Substitutions in a minibinder against coiled-coil domain containing 122

The target is coiled-coil domain containing 122, from Amniota.

Target sequence: MSGSKERKSEEVPKEAVGKEDTSSLTEIVEEVAKQQQSQTSEIERNKKVLFHLQVQHKRYYAILKRLHFQVNKLQSNRRQWQWNIQQLEKTAAELRKCVGMKE

Starting binder sequence: SLMKLKKELKQLGRKQDELEEELEYLAGEAEKGKKAVKKMYKEGFNGLANAIKDAVEKLEDLVEATKKTVAIQKAKIKIATDLLEMVMNN

The two are predicted to dock like this:
Amino acid sequence: MSGSKERKSEEVPKEAVGKEDTSSLTEIVEEVAKQQQSQTSEIERNKKVLFHLQVQHKRYYAILKRLHFQVNKLQSNRRQWQWNIQQLEKTAAELRKCVGMKE
Amino acid sequence: SLMKLKKELKQLGRKQDELEEELEYLAGEAEKGKKAVKKMYKEGFNGLANAIKDAVEKLEDLVEATKKTVAIQKAKIKIATDLLEMVMNN
Repeated sequence: MSGSKERKSEEVPKEAVGKEDTSSLTEIVEEVAKQQQSQTSEIERNKKVLFHLQVQHKRYYAILKRLHFQVNKLQSNRRQWQWNIQQLEKTAAELRKCVGMKE
Repeated sequence: SLMKLKKELKQLGRKQDELEEELEYLAGEAEKGKKAVKKMYKEGFNGLANAIKDAVEKLEDLVEATKKTVAIQKAKIKIATDLLEMVMNN
């Protein structure tokens, strides 16, 4: 009659545990649903933050591209201006000769 | 000739004014970049902020060097213009 161990014995408690498990499961399901709602709210907040960061990343990357363009353009223009200075110096030297020759 | 050179020097003078305006614009863009870098560090975009900071520093250095070059060019345009007027009036 060790059947009381088998009766005790998850089978009979299995049916009674089934009802306790059903009530316990109802409480667990309610708690899981509550946690799930909290997790859903956090996920939605995180999605909004991620979207905002993605928009800011694109905006900041456009700033970088514009700055690189301006640097390259200014470097190129500076070479032209240095050439222009040399030509002005040549012109001034020629004009000084003209003025000095007439004096 | 000397009339062509006079027209060319006058055109360079007008180009000079355009360059000075462009340098002011570029200084403004550098300042906007500095403000963006500050905000980007607060928002956790450190790698991109470092790249923008480096580009801003390079732009500032180039603007400063270019201001000196443009000032030299302005002075030499004036010298050449004054000499040309002496030649044309003499």

All structures and binding outcomes here are computer predictions, not measurements.

Candidate 1. The binder takes tryptophan in place of Leu26 on helix 1 and phenylalanine in place of Val63 on helix 2. Leu26 rests against target Gln70 and Leu74, while Val63 only grazes that leucine. Under these substitutions, predicted affinity moves downward, and the starting design is kept. The candidate cannot be placed on the target with confidence, so its contacts are unknown. Two larger rings may crowd target Leu74, though either substitution alone could be responsible.

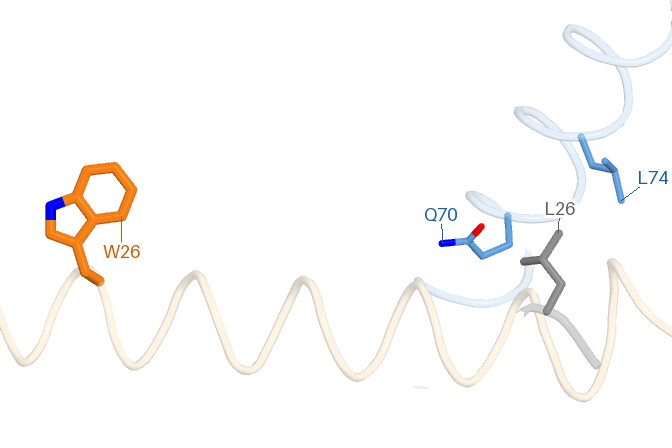
Tryptophan in place of Leu26, laid onto the earlier design's pose, with the old side chain gray, the new one orange, and target Gln70 and Leu74 blue. Only one of the repeated predictions is pictured each time, with dashes for its possible hydrogen bonds; the discussion ignores those that don't recur across predictions.

Candidate 2. Here tyrosine in place of Leu84 is examined, at a site on binder helix 2 that contacts target Leu95. Predicted binding is diminished by it, and the leucine stays. No reliable bound structure emerges. One inference is that a longer ring with a polar tip fits poorly where two leucines made a simple hydrophobic contact.

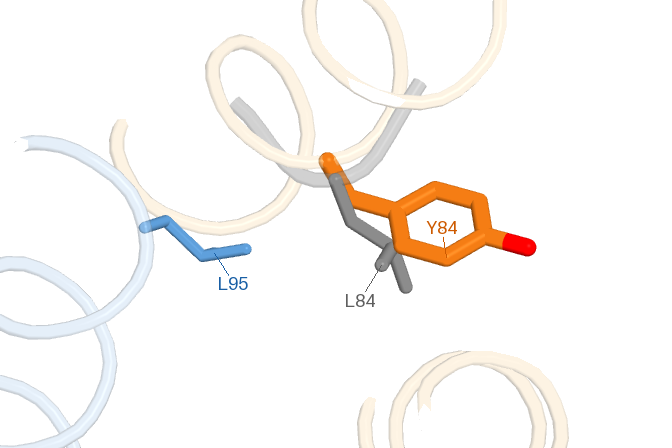
Tyrosine in place of Leu84, shown with target Leu95.

Candidate 3. Binder helix 2 receives glutamine in place of Ala51, whose methyl group lies against target Leu64. With this substitution, the binder is predicted to hold the target more tightly, and it becomes the best design so far. Gln51 keeps the same partner, and binder Leu48 adds a contact with target His57. Glutamine's methylene groups may cover more of the target leucine while its amide stays within reach of water.

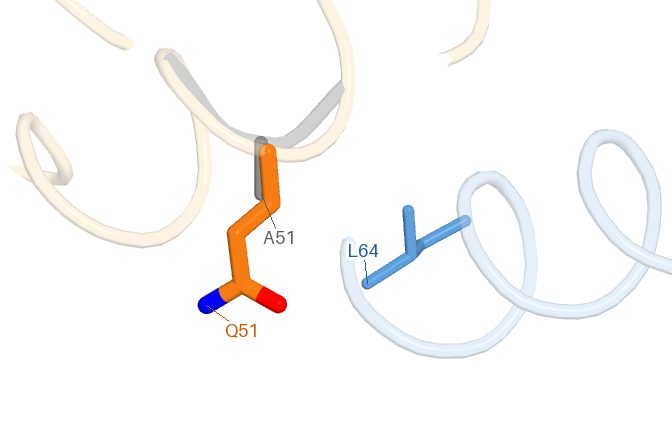
Glutamine in place of Ala51, beside target Leu64.

Candidate 4. The substitutions are asparagine in place of Glu43 on binder helix 1 and tryptophan in place of Ile52 on helix 2. Glu43 hydrogen-bonds to target Tyr60, and Ile52 sits against target Ile63 and Leu64. Under this pair, computed affinity falls far below that of the best design so far, and both are dropped. The binding arrangement is uncertain. Asparagine may be too short for the hydrogen bond, and the indole too large for isoleucine's space, but the two effects cannot be separated.

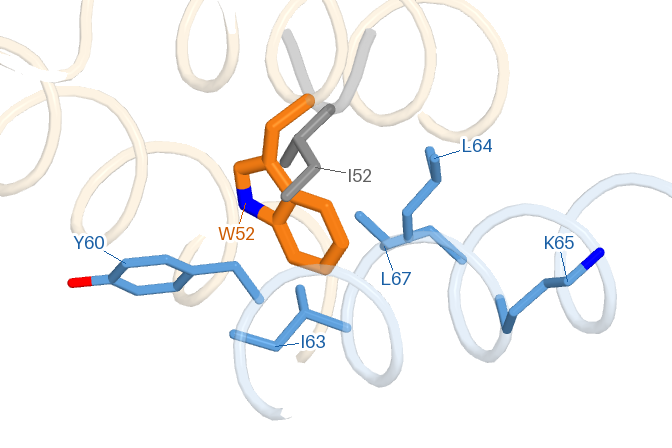
Tryptophan in place of Ile52, laid onto the earlier design's pose, among target Tyr60, Ile63, Leu64, Lys65 and Leu67.

Candidate 5. Here alanine in place of Gln16 and glycine in place of Leu19 are examined, both on binder helix 1. Gln16 has no consistent target partner, while Leu19 leans on target Trp81. Predicted binding is greatly enhanced, making this the best design so far. Ala16 has no lasting contact either, and Gly19 only brushes the tryptophan. However, binder Thr69 and Val70 now meet that ring, and binder Leu23 reaches target Leu74. Removing bulk plausibly lets both helices settle around the large indole, although neither substitution can be credited alone.

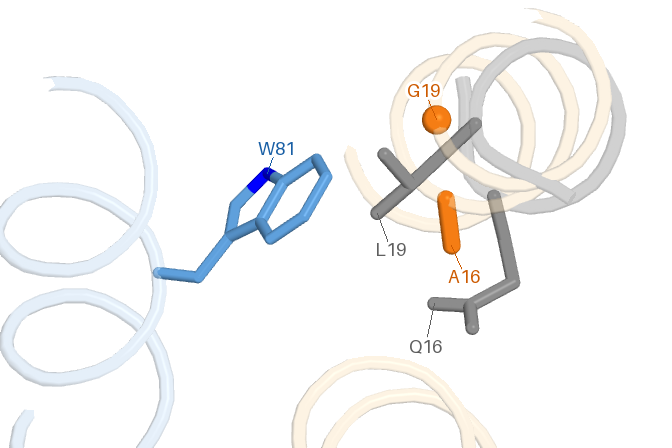
Glycine in place of Leu19 and alanine in place of Gln16, with target Trp81.

Candidate 6. The loop between the binder's helices takes tyrosine in place of Phe45, which nestles among target Leu53, Gln56, His57 and Tyr60. This candidate is expected to bind much like the best design so far and is not kept. Tyr45 hydrogen-bonds to the backbone of target Leu53 and still touches the other three residues. The shared ring probably does most of the work, with the new bond perhaps just repaying the cost of taking a hydroxyl out of water.

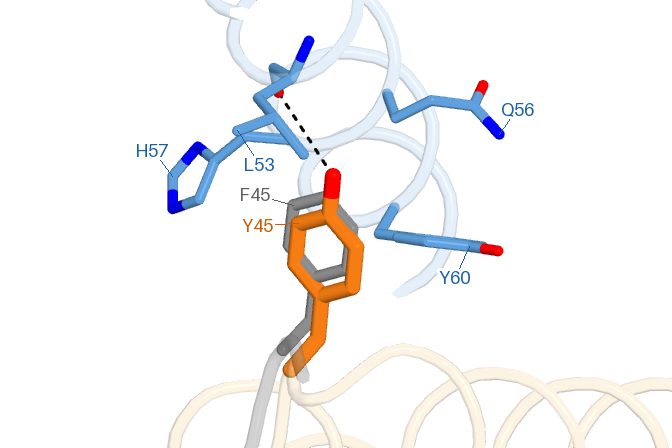
Tyrosine in place of Phe45, among target Leu53, Gln56, His57 and Tyr60.

Candidate 7. Early in binder helix 1, arginine goes in place of Leu5, which contacts target Thr91 and Leu95. Under this substitution, modelled affinity hardly moves, so leucine is retained. Arg5 trades those contacts for a salt bridge with target Glu94. The charge pair may roughly compensate for the lost hydrophobic packing.

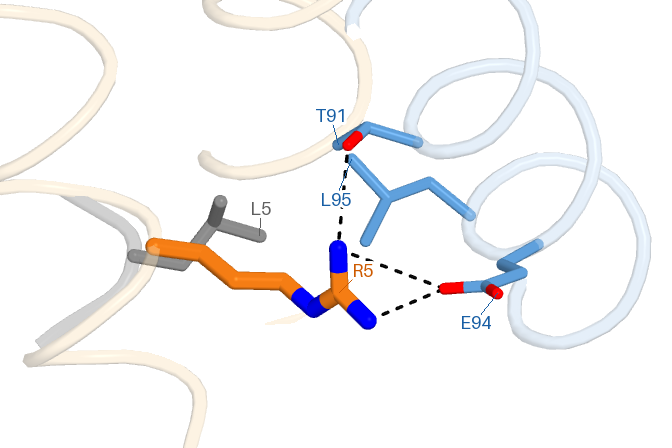
Arginine in place of Leu5, near target Thr91, Glu94 and Leu95.

Candidate 8. Here phenylalanine in place of Lys39 is examined, where binder helix 1 makes only glancing contact with target Tyr60. Predicted binding is essentially unaffected, and the substitution is set aside. Phe39 touches the tyrosine just as lightly. Aromatic rings need close approach to stack, and this position seems too peripheral to provide it.

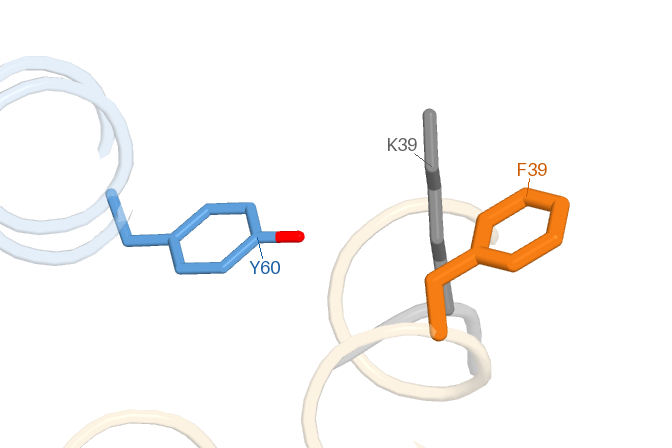
Phenylalanine in place of Lys39, with target Tyr60.

Candidate 9. The binder takes threonine in place of Ala36 on helix 1 and histidine in place of Asn90 at its C terminus. The old residues skim target Ile63 and Lys102, respectively. This version is predicted to bind about as tightly as the best design so far, which stands. Thr36 meets target Tyr60, His90 finds no stable partner, and binder Thr66 loses its hydrogen bond to target Arg78. Small gains and losses may cancel.

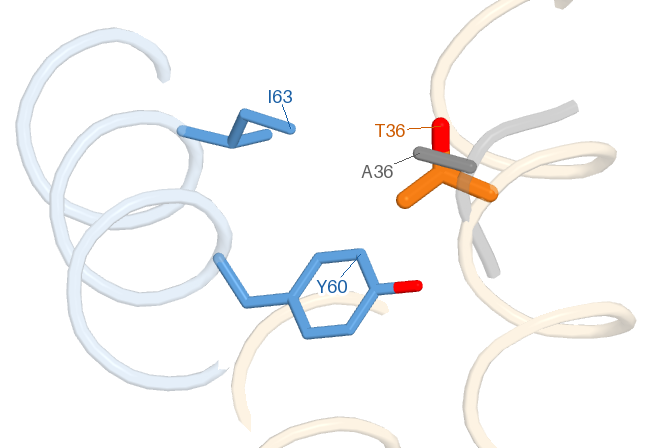
Threonine in place of Ala36, near target Tyr60 and Ile63.

Candidate 10. Binder helix 2 receives valine in place of Leu59 and isoleucine in place of Leu62. Both leucines contact target Val71, and Leu62 also reaches target Leu74 and Gln75. Under these substitutions, predicted affinity declines, and both leucines stay. Ile62 keeps the same partners, but Val59 only grazes target Leu67 and Val71. Binder Leu23 and Thr66 also lose touch with target Leu74, as does binder Lys58 with target Val71. Shorter reach or branching near the backbone may loosen this whole hydrophobic patch.

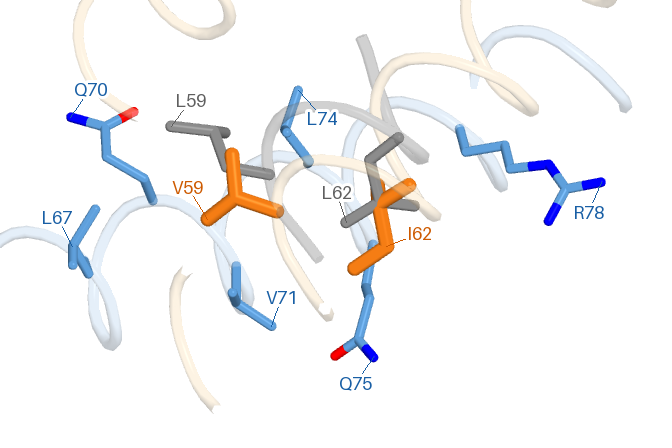
Isoleucine in place of Leu62 and valine in place of Leu59, with target residues including Leu67, Val71, Leu74 and Gln75.

Candidate 11. Here tyrosine in place of Leu62 and leucine in place of Thr66 are examined on binder helix 2. Leu62 lies against target Val71, Leu74 and Gln75. Thr66 touches target Leu74, Arg78 and Trp81 and hydrogen-bonds to the arginine. Computed binding is sharply diminished, and the pair is discarded. Both new residues keep the old neighbors, with the arginine hydrogen bond lost and one gained from Tyr62 to target Gln75. Binder Leu23 also reaches target Trp81. These contacts do not explain so large a drop, though extra bulk may strain a closely fitted region.

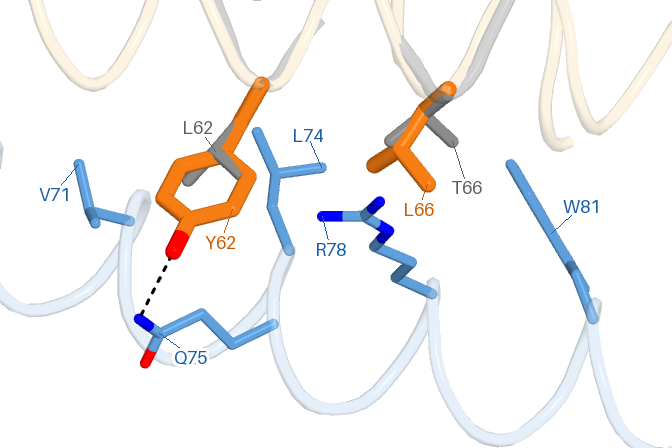
Tyrosine in place of Leu62 and leucine in place of Thr66, with target Val71, Leu74, Gln75, Arg78 and Trp81.

Candidate 12. The substitutions are phenylalanine in place of Leu26 on binder helix 1 and isoleucine in place of Lys76 on helix 2. Leu26 contacts target Gln70 and Leu74, while Lys76 runs along target Ile85, Leu88 and Glu89, forming a salt bridge with the last. Expected binding is about level with the best design so far, and neither is adopted. Phe26 adds target Lys73, while Ile76 gives up the salt bridge and target Ile85. Binder Glu22 and Tyr25 gain hydrogen bonds to target Asn77 and Gln70, respectively, and binder Thr66 loses its bond to target Arg78. Gains on one helix may offset losses on the other.

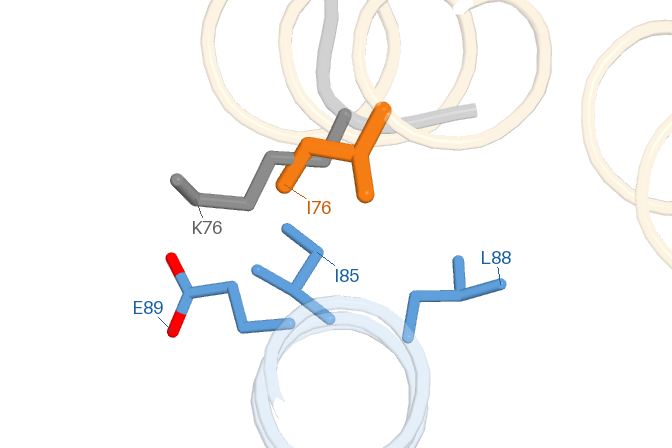
Isoleucine in place of Lys76, beside target Ile85, Leu88 and Glu89.

Candidate 13. Binder helix 2 takes lysine in place of Ile77, which rests on target Leu88. Under this substitution, predicted affinity holds about steady, and isoleucine remains. Lys77 preserves the contact, and binder Leu12 picks up target Asn84. Lysine's hydrocarbon stem can probably supply the packing while its charged tip stays in solvent.

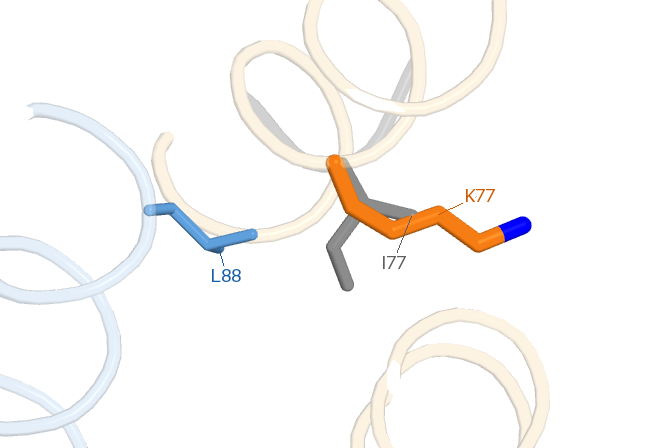
Lysine in place of Ile77, next to target Leu88.

Candidate 14. Here isoleucine in place of Leu5 is examined, opposite target Thr91 and Leu95, both of which this helix 1 leucine touches. Modelled binding is largely unaffected, so the best design so far is unchanged. Ile5 keeps only target Thr91, while binder Leu12 gains target Asn84. The contact with target Leu95 from this position appears dispensable.

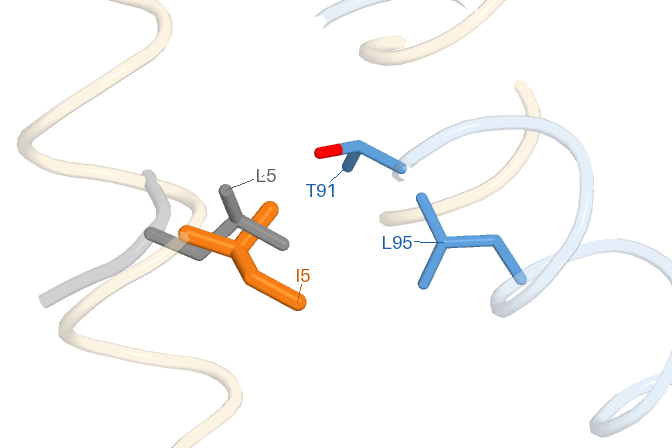
Isoleucine in place of Leu5, with target Thr91 and Leu95.

Candidate 15. Binder helix 1 receives lysine in place of Glu29, which forms a salt bridge with target Arg66. The candidate is predicted to bind much as the best design so far does, and it is not carried forward. Lys29 now puts a positive charge near the arginine. That should be unfavorable, so the contacts do not account for the result. Water and side-chain flexibility may soften both attraction and repulsion here.

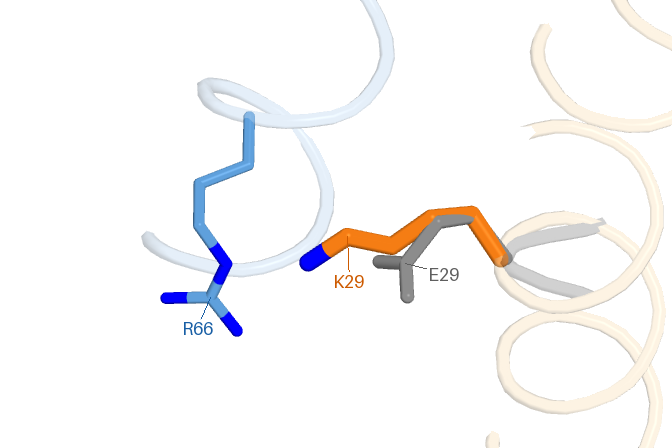
Lysine in place of Glu29, near target Arg66.

Candidate 16. Leucine goes in place of both Tyr25 and Lys39 on binder helix 1. Tyr25 hydrogen-bonds to target Arg66, and Lys39 lightly brushes target Tyr60. Under the pair, computed affinity stays about where it was, and neither is kept. Leu25 has no persistent target contact, and Leu39 remains at the fringe of the tyrosine. The lost hydrogen bond probably contributes little, as is common where water can replace a partner.

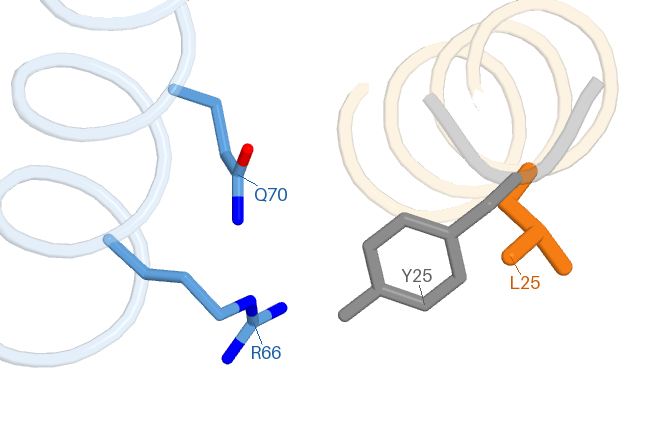
Leucine in place of Tyr25, with target Arg66 and Gln70.

Candidate 17. Here glutamine in place of Leu5 and phenylalanine in place of Asn90 are examined, at opposite ends of the binder chain. Leu5 contacts target Thr91 and Leu95, while Asn90 scarcely reaches target Lys102. Predicted binding is little affected, and both are set aside. Gln5 only skims target Thr91, Glu94 and Leu95, Phe90 settles against target Lys102, and binder Leu12 meets target Asn84. The changes may balance, or this end of the interface may simply be permissive.

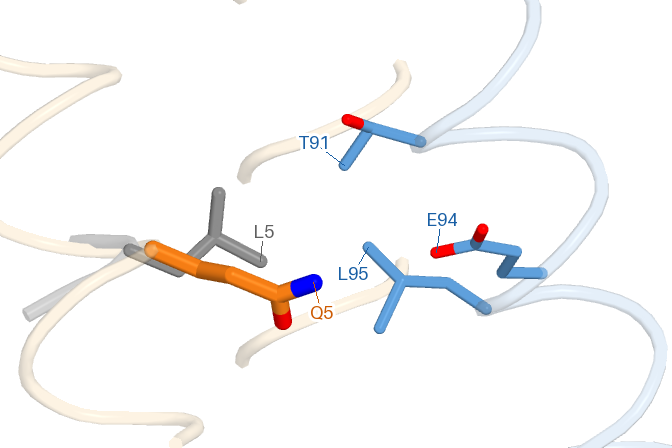
Glutamine in place of Leu5, near target Thr91, Glu94 and Leu95.

Candidate 18. Phenylalanine in place of Leu26 on binder helix 1 is now paired with tyrosine in place of Lys76 on helix 2. The leucine touches target Gln70 and Leu74, and the lysine touches target Ile85 and Leu88 and pairs with target Glu89. Expected binding resembles that of the best design so far, which is retained. Tyr76 keeps the lysine's neighbors without the salt bridge, and Phe26 adds target Lys73. Hydrogen bonds again form from binder Glu22 and Tyr25 to target Asn77 and Gln70, while the one from binder Thr66 to target Arg78 disappears. Charge at binder position 76 seems unnecessary, at least alongside Phe26.

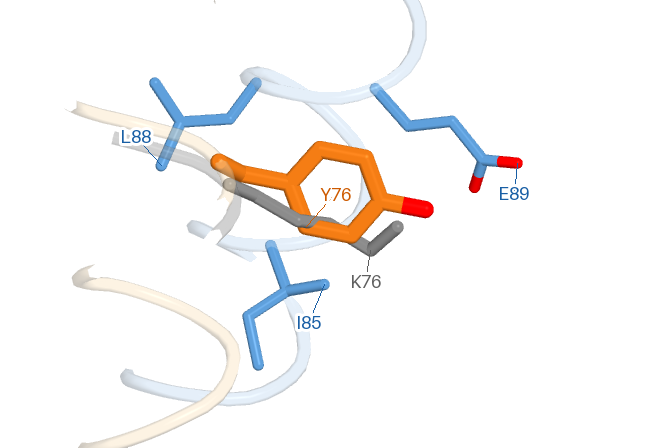
Tyrosine in place of Lys76, beside target Ile85, Leu88 and Glu89.

Candidate 19. Binder helix 2 takes glutamine in place of Ala55, which touches target Leu67, and alanine in place of Gln73, which touches target Ile85. Under these substitutions, predicted affinity moves upward, and both are kept. Gln55 lies against target His68, and Ala73 contacts target Trp81 as well as Ile85. Binder Leu12 and Lys15 also reach the tryptophan, and binder Ala65 meets target Arg78, although the arginine's hydrogen bond to binder Thr66 is lost. A smaller side chain may again allow a closer fit around the indole, but the longer reach of Gln55 could also contribute.

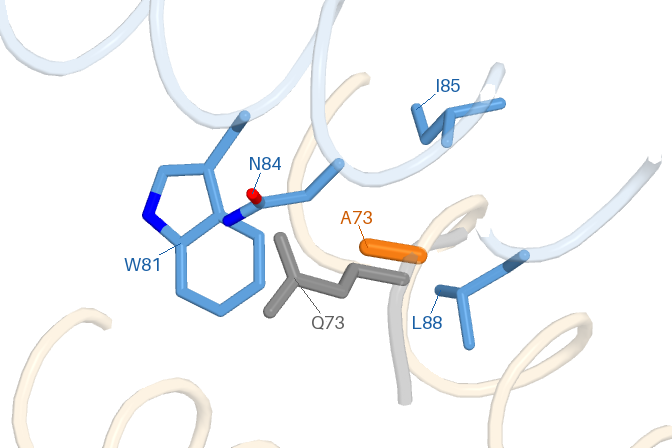
Alanine in place of Gln73, among target Trp81, Asn84, Ile85 and Leu88.

Candidate 19 is the best design overall and is predicted to bind far better than the start. It differs from the start in carrying Ala16, Gly19, Gln51, Gln55 and Ala73.

Final binder sequence: SLMKLKKELKQLGRKADEGEEELEYLAGEAEKGKKAVKKMYKEGFNGLANQIKDQVEKLEDLVEATKKTVAIAKAKIKIATDLLEMVMNN

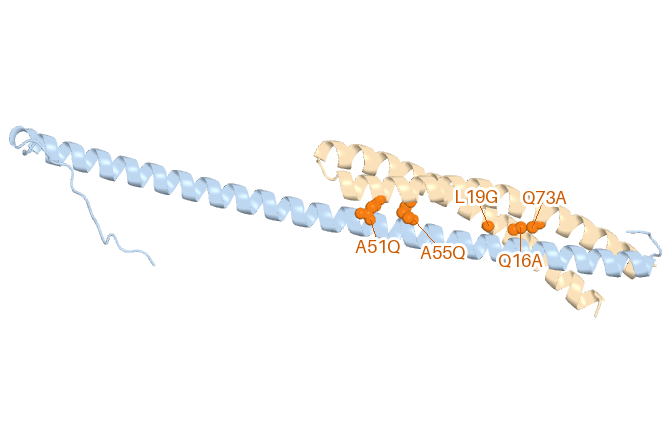
The whole final complex, with the target pale blue, the binder pale orange, and side chains that differ from the start as orange spheres.

The predictions favor a long, mostly hydrophobic binder surface laid along the target helix. At one end, binder Phe45, Leu48 and Ile52 cover the region around target Tyr60 and Leu64, with tyrosine serving about equally at position 45. In the middle, binder Leu23, Leu26, Leu59, Leu62 and Thr66 surround target Val71 and Leu74. Farther along, binder Ile72 and Ile77 meet target Ile85 and Leu88, and binder Leu83, Leu84 and Val87 gather around target Leu95.

The predictions also favor leaving room for target Trp81. Small residues at binder positions 16, 19 and 73 accompany wider contact with that ring, though all arrive in paired substitutions. Glutamine at binder position 51, against target Leu64, is the only gain traced to a single substitution. Glutamine at 55 is supported only together with Ala73.

The substitutions to avoid, by these predictions, are tyrosine at binder position 84 and the pairs Trp26 with Phe63, Asn43 with Trp52, Val59 with Ile62, and Tyr62 with Leu66. Most add bulk where aliphatic side chains already fit, and the valine and isoleucine pair suggests that shape matters as well as hydrophobicity. Binder positions 5, 25, 29, 36, 39, 76, 77 and 90 tolerate the substitutions tried, so the computed preference appears to depend more on a close fit than on any one salt bridge.